# Designing a nanobody against a putative addiction module antidote protein

The target is a putative addiction module antidote protein from bacteria.

Target sequence: MTNNKTWSEYRKSYLSDPEKAKSYLETAFEEFQTDDDRAALMLALRNVAEAQGGISKLAESVDMKRENLYRTLSEKGNPTLETLRDILNGLHLKIRLEPMVETS

Starting nanobody, numbered sequentially rather than by an antibody scheme: EVQLVESGGGLVQPGGSLTLSCAASGSTVSRLAVAWYRQAPGKKRELVAGIFRNGDTAYMDSVKGRFTISRDNAKNSVYLQMNSLRAEDTAVYYCAAGNEYRDYMQYWGQGTLVTVSS

A model of the two together, with the target as the first chain:
Amino acid sequence: MTNNKTWSEYRKSYLSDPEKAKSYLETAFEEFQTDDDRAALMLALRNVAEAQGGISKLAESVDMKRENLYRTLSEKGNPTLETLRDILNGLHLKIRLEPMVETS
Amino acid sequence: EVQLVESGGGLVQPGGSLTLSCAASGSTVSRLAVAWYRQAPGKKRELVAGIFRNGDTAYMDSVKGRFTISRDNAKNSVYLQMNSLRAEDTAVYYCAAGNEYRDYMQYWGQGTLVTVSS
């Protein structure tokens, strides 16, 4: 019954800034490497896609059916490496790797 | 289980100040998005201020410059400093927390009443 649309509205406004969206996704990817929470990563991608023009626009730009992109960006989504690449390209993001910090 | 307890509400004159506190238990506040909501009688609950896990904050337009949300990880608490209070700020204020990736807040406090009246 209680709908927390106001949080999602503030998050969307926050993520409309490309630098905030980039940092947000960097954090989500980093967390996935340690906690294996793929659902959180997919939701983070969805949240950025919604803020950067909408999932329908992204689907069009990456030549995916809209329904498939919605499903991919859901809690149960598990994209192929190629699909993930296409989504990131559509969001105008590229992957960079950094060495992990070691203390040994 | 995560529990949130608000305190600091009360009666204050227009132009006055109050600090609301939200003490958390059962999880650390640094792992959660935390927000203050308010609900005046007969109106919908609305987000007033929020803080993301990375410390970035957001405010509704009518409170910007007057309200400040902050987090104290050592006390596992979140605060709302309310300055230059106006009659329209009268409401029950709720602390809420949850996973910032989801569309809803999972945990809610019981609320604390703030009355701004001459």

All structures and outcomes here are computed predictions, and none has been tested by experiment.

## Mutant 1

Q: Does G50Y/D56E/Y59L/Y101R in the binder improve predicted binding?

A: No, it makes predicted binding far worse, and the starting design remains the incumbent. Binder Y101 originally lies against target Y24, A28, A40 and A44 and hydrogen-bonds to E31. Charged arginine probably suits this largely nonpolar pocket poorly. However, the mutant cannot be placed reliably on the target, and no single substitution can be blamed.

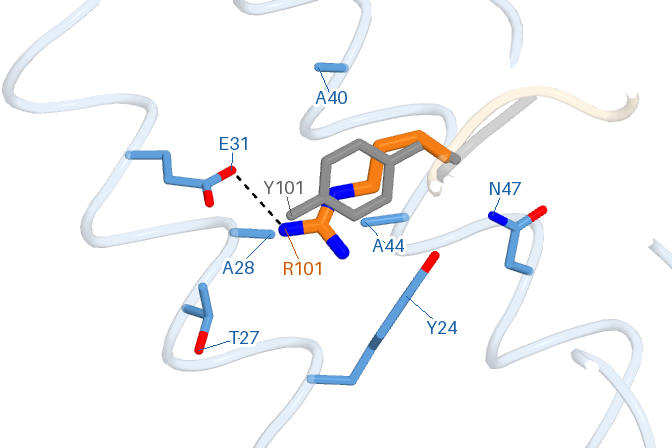
Y101R near target Y24, A28, E31 and A44, with the old side chain gray, the new one orange and target residues blue. These views use one predicted model apiece and draw its polar contacts as dashes; the text follows the consensus of the predictions, so the two can differ.

## Mutant 2

Q: Does G50R/F52D/Y59F/Y104K compromise recognition of the target?

A: Yes, predicted recognition is severely compromised. In the incumbent, binder F52 rests on target W7, R11 and Y14, while binder G50 just grazes W7. Aspartate removes an aromatic surface, and arginine may crowd the space beside it. Both explanations are tentative, since no dependable bound structure emerges.

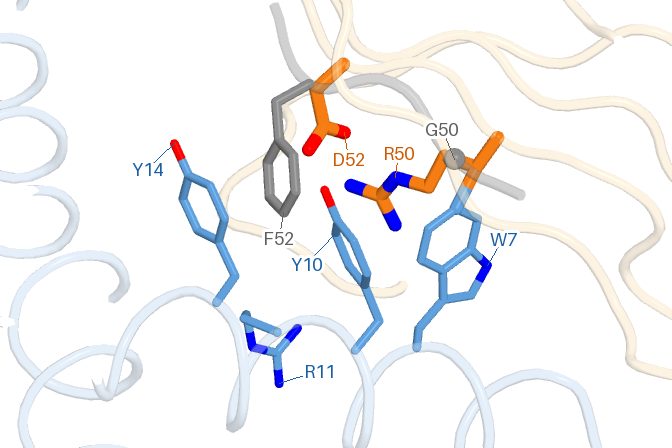
F52D and G50R beside target W7, Y10, R11 and Y14.

## Mutant 3

Q: What does D56N/A58S do to affinity for the target?

A: It reduces predicted affinity. Binder N56 keeps the hydrogen bond and packing with target Y14 but, being neutral, loses the salt bridge to K20. Binder S58 adds a backbone hydrogen bond with target Y10, while binder N54 and M60 lose hydrogen bonds. The missing charge pair is a plausible cause, though the serine may contribute.

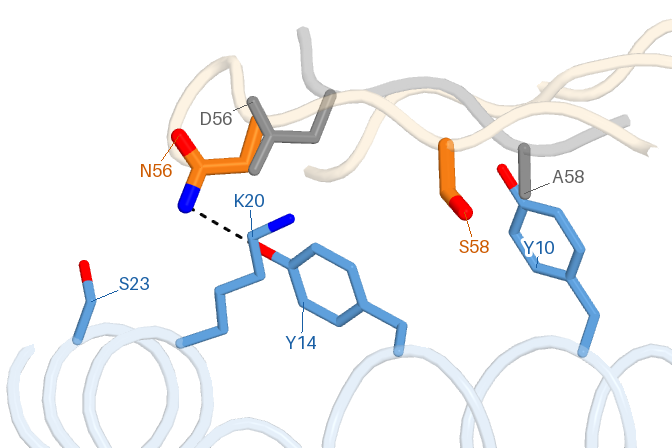
D56N/A58S with target Y10, Y14, K20 and S23.

## Mutant 4

Q: Is the A58V mutant worse at binding than the incumbent?

A: No, it is predicted to be better and becomes the incumbent. This CDR2 position sits against target Y10 before and after, and the larger valine probably covers the ring more fully. Elsewhere, binder E46 gains contact with target N4, while binder M60 and E100 lose backbone hydrogen bonds with target Y10 and W7, respectively.

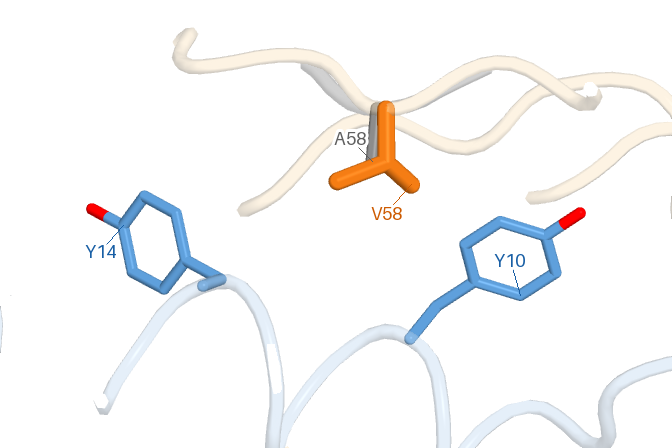
A58V next to target Y10 and Y14.

## Mutant 5

Q: How does binding shift, if at all, with E100D/D103T?

A: Predicted binding shifts downward. In CDR3, binder D103 touches target S8 and forms salt bridges with R11 and R46, whereas threonine only brushes S8 and R11. Binder D100 preserves the packing against target Y24, so the lost salt bridges seem the likelier cause. Binder Y101 also loses its backbone hydrogen bond with target R11.

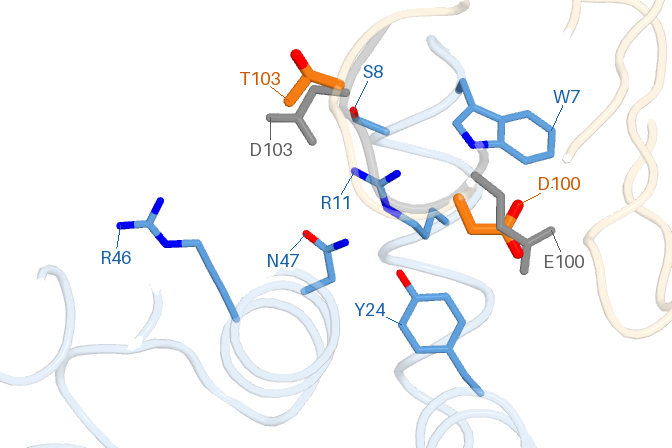
E100D/D103T among target S8, R11, Y24 and R46.

## Mutant 6

Q: Does E100Q/D103G improve binding to the target?

A: No, it makes modelled binding worse. Binder Q100 still lies against target Y24 and adds a backbone hydrogen bond with it. Binder G103 makes a backbone hydrogen bond with target S8 but has no side chain to pair with R11 and R46. This again suggests that the target arginines favor an acidic partner.

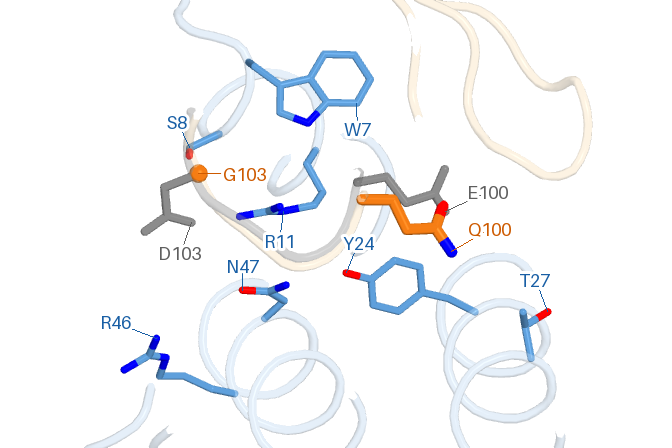
E100Q/D103G with target S8, R11, Y24 and R46.

## Mutant 7

Q: Does Y59D/D103Y compromise recognition of the target?

A: Yes, computed recognition suffers greatly. Binder position 59 only skims target Y10 with either side chain. Binder Y103 finds a hydrogen bond to target E50 but gives up the salt bridges to R11 and R46. A bulky neutral ring appears to be a poor replacement for aspartate, although the new charge at 59 could also matter.

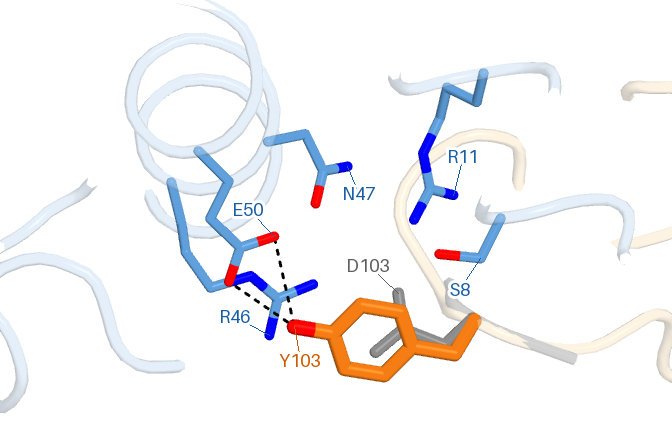
D103Y near target S8, R11, R46 and E50.

## Mutant 8

Q: What does F52Y/E100I do to affinity for the target?

A: It sharply reduces predicted affinity. Binder Y52 keeps target W7 and Y14 but no longer packs against R11. Binder I100 still touches target Y24, yet both it and neighboring Y101 lack the former backbone hydrogen bonds with target R11. Disruption around that arginine may explain the drop, with either substitution potentially responsible.

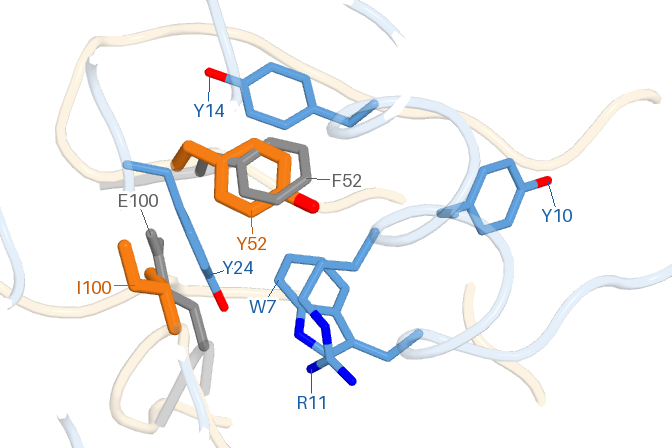
F52Y/E100I beside target W7, R11, Y14 and Y24.

## Mutant 9

Q: Is the Y59I mutant worse at binding than the incumbent?

A: No, they are predicted to be comparable, so the A58V design stays. Tyrosine and isoleucine at this CDR2 position both make only glancing contact with target Y10, which suggests that the binder's ring adds little to the interface.

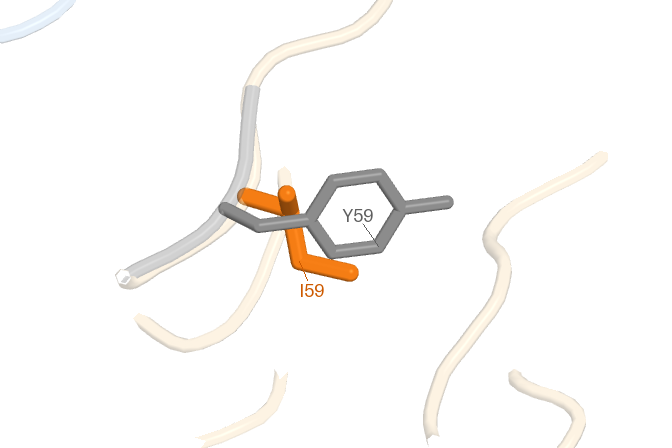
Y59I, with no target residue close enough to be drawn.

## Mutant 10

Q: How does binding shift, if at all, with E100R?

A: Predicted binding shifts steeply downward. Binder E100 lies against target Y24 and shares a backbone hydrogen bond with R11. Arginine loses both, instead touching target A40 and forming salt bridges with E31, D35 and D37. Binder Y101 also loses its backbone bond with target R11. New charge pairs apparently cannot compensate for disturbing how CDR3 sits.

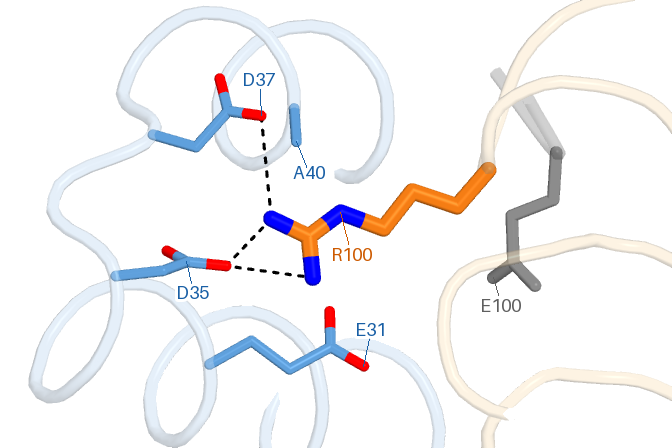
E100R, with the old binder laid onto the new pose, near target E31, D35, D37 and A40.

## Mutant 11

Q: Does R102K/M105F improve binding to the target?

A: Yes, predicted binding improves, and both substitutions join A58V in the incumbent. Binder K102 retains a backbone hydrogen bond with target R11 but lacks arginine's contact with L43 and salt bridge to E75. Binder F105 rests on target W7, as methionine does. An aromatic ring may fit the tryptophan better, but the pair is tested together, so neither earns sole credit.

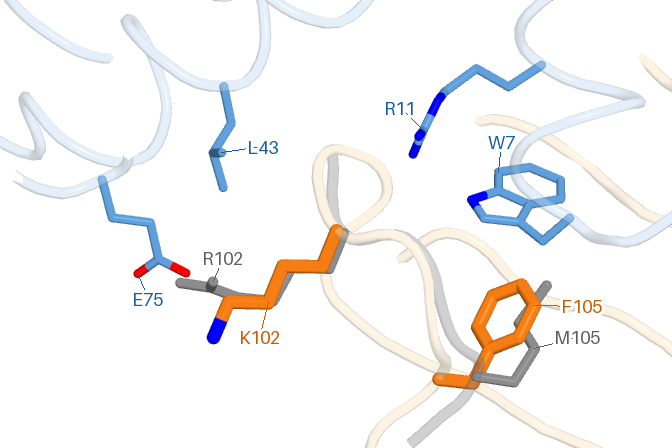
R102K/M105F with target W7, R11, L43 and E75.

## Mutant 12

Q: Does R53V/E100Q compromise recognition of the target?

A: No, predicted recognition is essentially unaffected, and the incumbent stays. Valine removes the salt bridge from binder R53 to target E31. Binder Q100 trades a backbone hydrogen bond with target W7 for one with Y24, against which it also packs. The salt bridge seems dispensable, unless the substitutions offset each other.

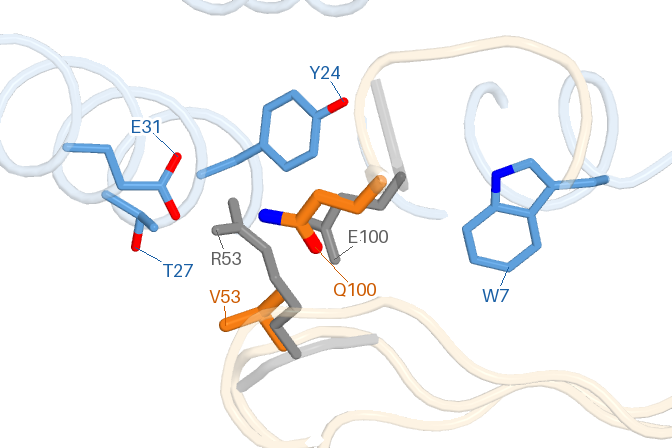
R53V/E100Q near target W7, Y24, T27 and E31.

## Mutant 13

Q: What does N54R/Y101F do to affinity for the target?

A: It lowers computed affinity. Without the hydroxyl, binder F101 cannot hydrogen-bond to target E31. It stays against target Y24, A28 and A44, but loses packing with A40 and L43 and backbone bonds with R11 and R46. Binder R54 leaves target Y14 for S23 and T27. The hydroxyl may help seat the ring, though its effect is not isolated.

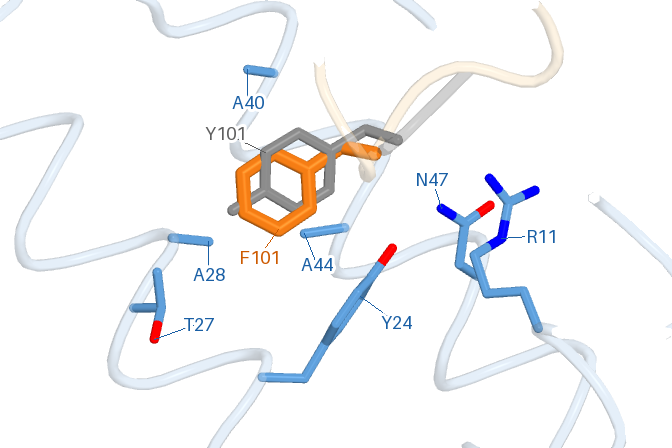
Y101F among target Y24, T27, A28, A40 and A44.

## Mutant 14

Q: Is the Q106A mutant worse at binding than the incumbent?

A: No, their modelled binding is comparable, and the substitution is not kept. Neither side chain at this CDR3 position makes lasting contact with the target, so trimming it probably removes nothing the interface needs.

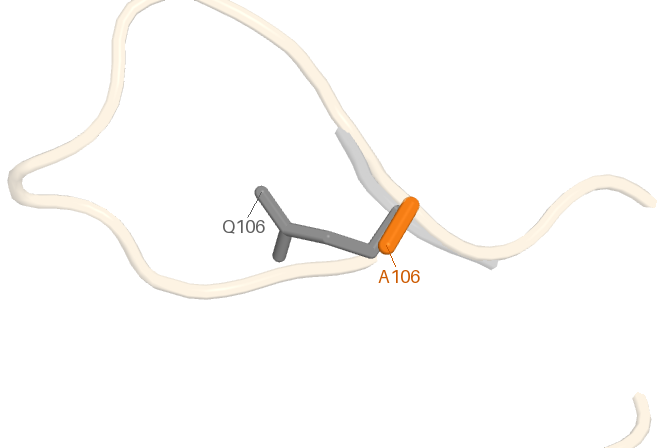
Q106A, with no target residue near enough to show.

## Mutant 15

Q: How does binding shift, if at all, with F52P/N54H/Y101A/D103N?

A: Predicted binding shifts far downward. Binder A101 vacates the pocket around target Y24 and A28, and binder N103 lacks the salt bridges to target R11 and R46. Binder P52 retains only target W7, while binder H54 meets target T27 instead of Y14. The whole nanobody repositions, plausibly because several anchors disappear at once.

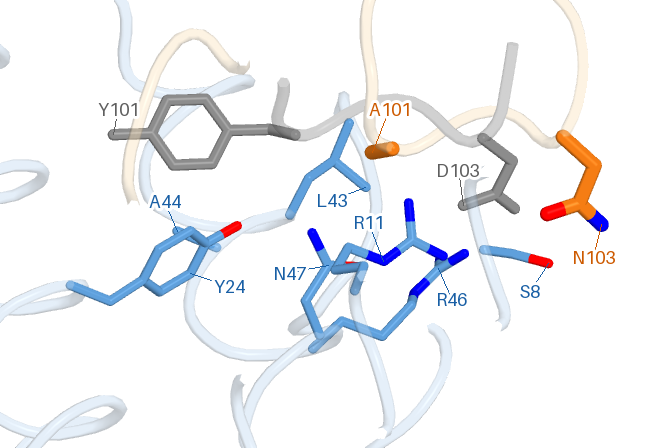
Y101A and D103N with target R11, Y24, L43, R46 and N47.

## Mutant 16

Q: Does R53V/E100Q/K102S/Q106A improve binding to the target?

A: No, it is predicted to be roughly neutral, leaving the incumbent in place. Binder V53, Q100 and A106 behave as before, and binder Y101 loses a backbone bond with target R46. Binder S102 preserves the backbone hydrogen bond with target R11, suggesting that a long, positive side chain is optional there.

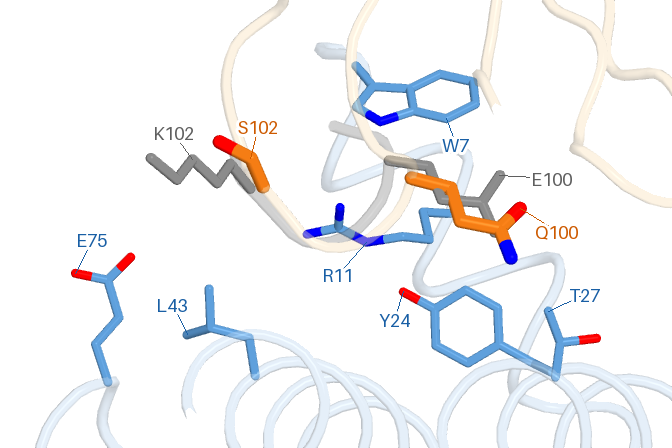
E100Q and K102S near target R11, Y24, L43 and E75.

## Mutant 17

Q: Does E100Q/Q106A compromise recognition of the target?

A: No, computed recognition is about the same, and the incumbent is unchanged. Binder Q100 again engages target R11 and Y24, while binder A106 makes no stable contact. Position 100 apparently does not need a negative charge. This points to D103G as the likely liability in mutant 6, although the background differs.

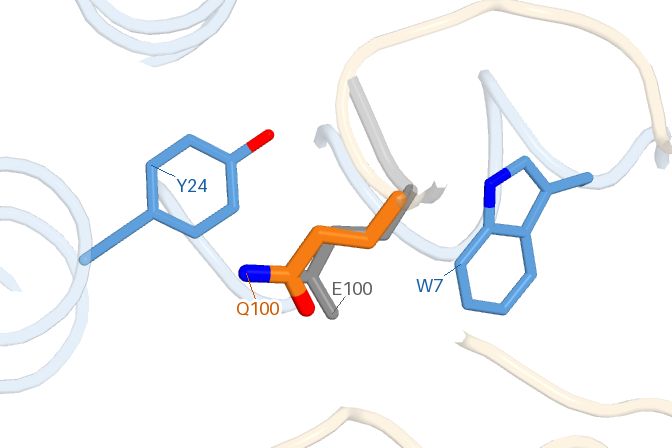
E100Q beside target W7 and Y24.

## Mutant 18

Q: What does R31G/V34L/N99S/E100Q do to affinity for the target?

A: It raises predicted affinity, and this mutant becomes the incumbent. Binder positions 31 and 34 in CDR1 and 99 in CDR3 have no persistent target contact before or after. Binder Q100 lies against target Y24, as in the neutral mutants. Binder R53 gains packing with target T27 and E31, and binder Y101 with E31, while some other contacts lapse. The contacts do not clearly explain the gain, which may reflect altered loop shape.

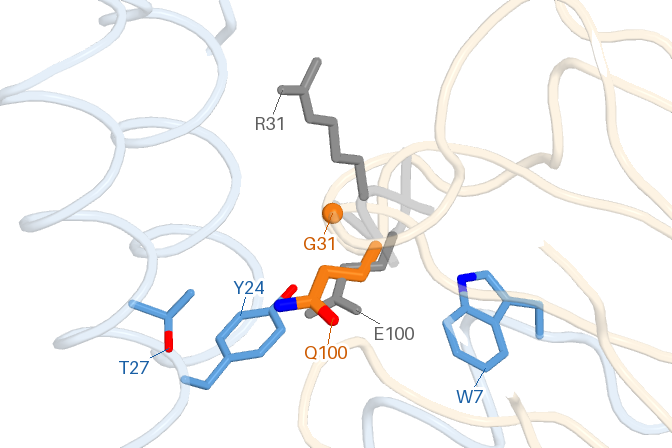
E100Q and R31G with target W7, Y24 and T27.

## The final design

The best design is mutant 18, carrying R31G/V34L/A58V/N99S/E100Q/R102K/M105F relative to the start. It is predicted to bind far better than the starting nanobody. Its interface is modelled with confidence and includes a salt bridge from binder K102 to target E75.

Final sequence: EVQLVESGGGLVQPGGSLTLSCAASGSTVSGLALAWYRQAPGKKRELVAGIFRNGDTVYMDSVKGRFTISRDNAKNSVYLQMNSLRAEDTAVYYCAAGSQYKDYFQYWGQGTLVTVSS

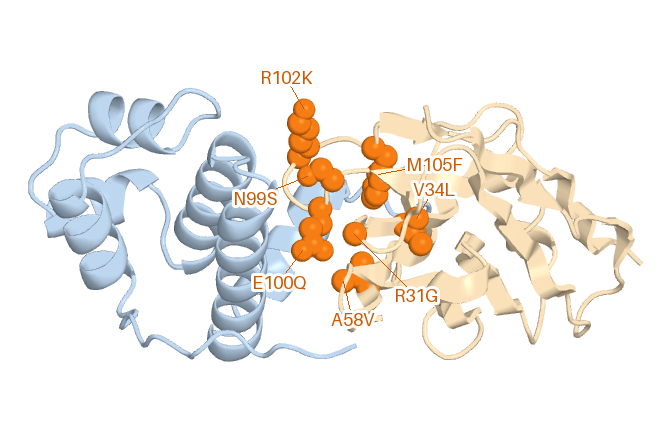
The final complex, with the target pale blue, the binder pale orange and side chains that differ from the start as orange spheres.

## What this target wants from a binder

The predictions favor a CDR3 anchored by tyrosine at 101 and aspartate at 103. The tyrosine lays its ring against target Y24, A28, A40 and A44 and offers its hydroxyl to E31, while the aspartate pairs with target R11 and R46. Every mutant replacing either fares worse, though always alongside other substitutions.

They also favor nonpolar cover for target W7, Y10 and Y14, supplied by binder F52, V58 and F105 with support from A33 and L47. Of the substitutions retained, only A58V shows its benefit alone. Beside this patch, an aspartate at binder 56 appears well suited to target Y14 and K20.

Binder position 100 accepts glutamate or glutamine, and positions 53, 59, 102 and 106 tolerate at least some change. The predictions argue against arginine at 100, against replacing binder F52 or Y101, and against removing the negative charge at binder 56 or 103.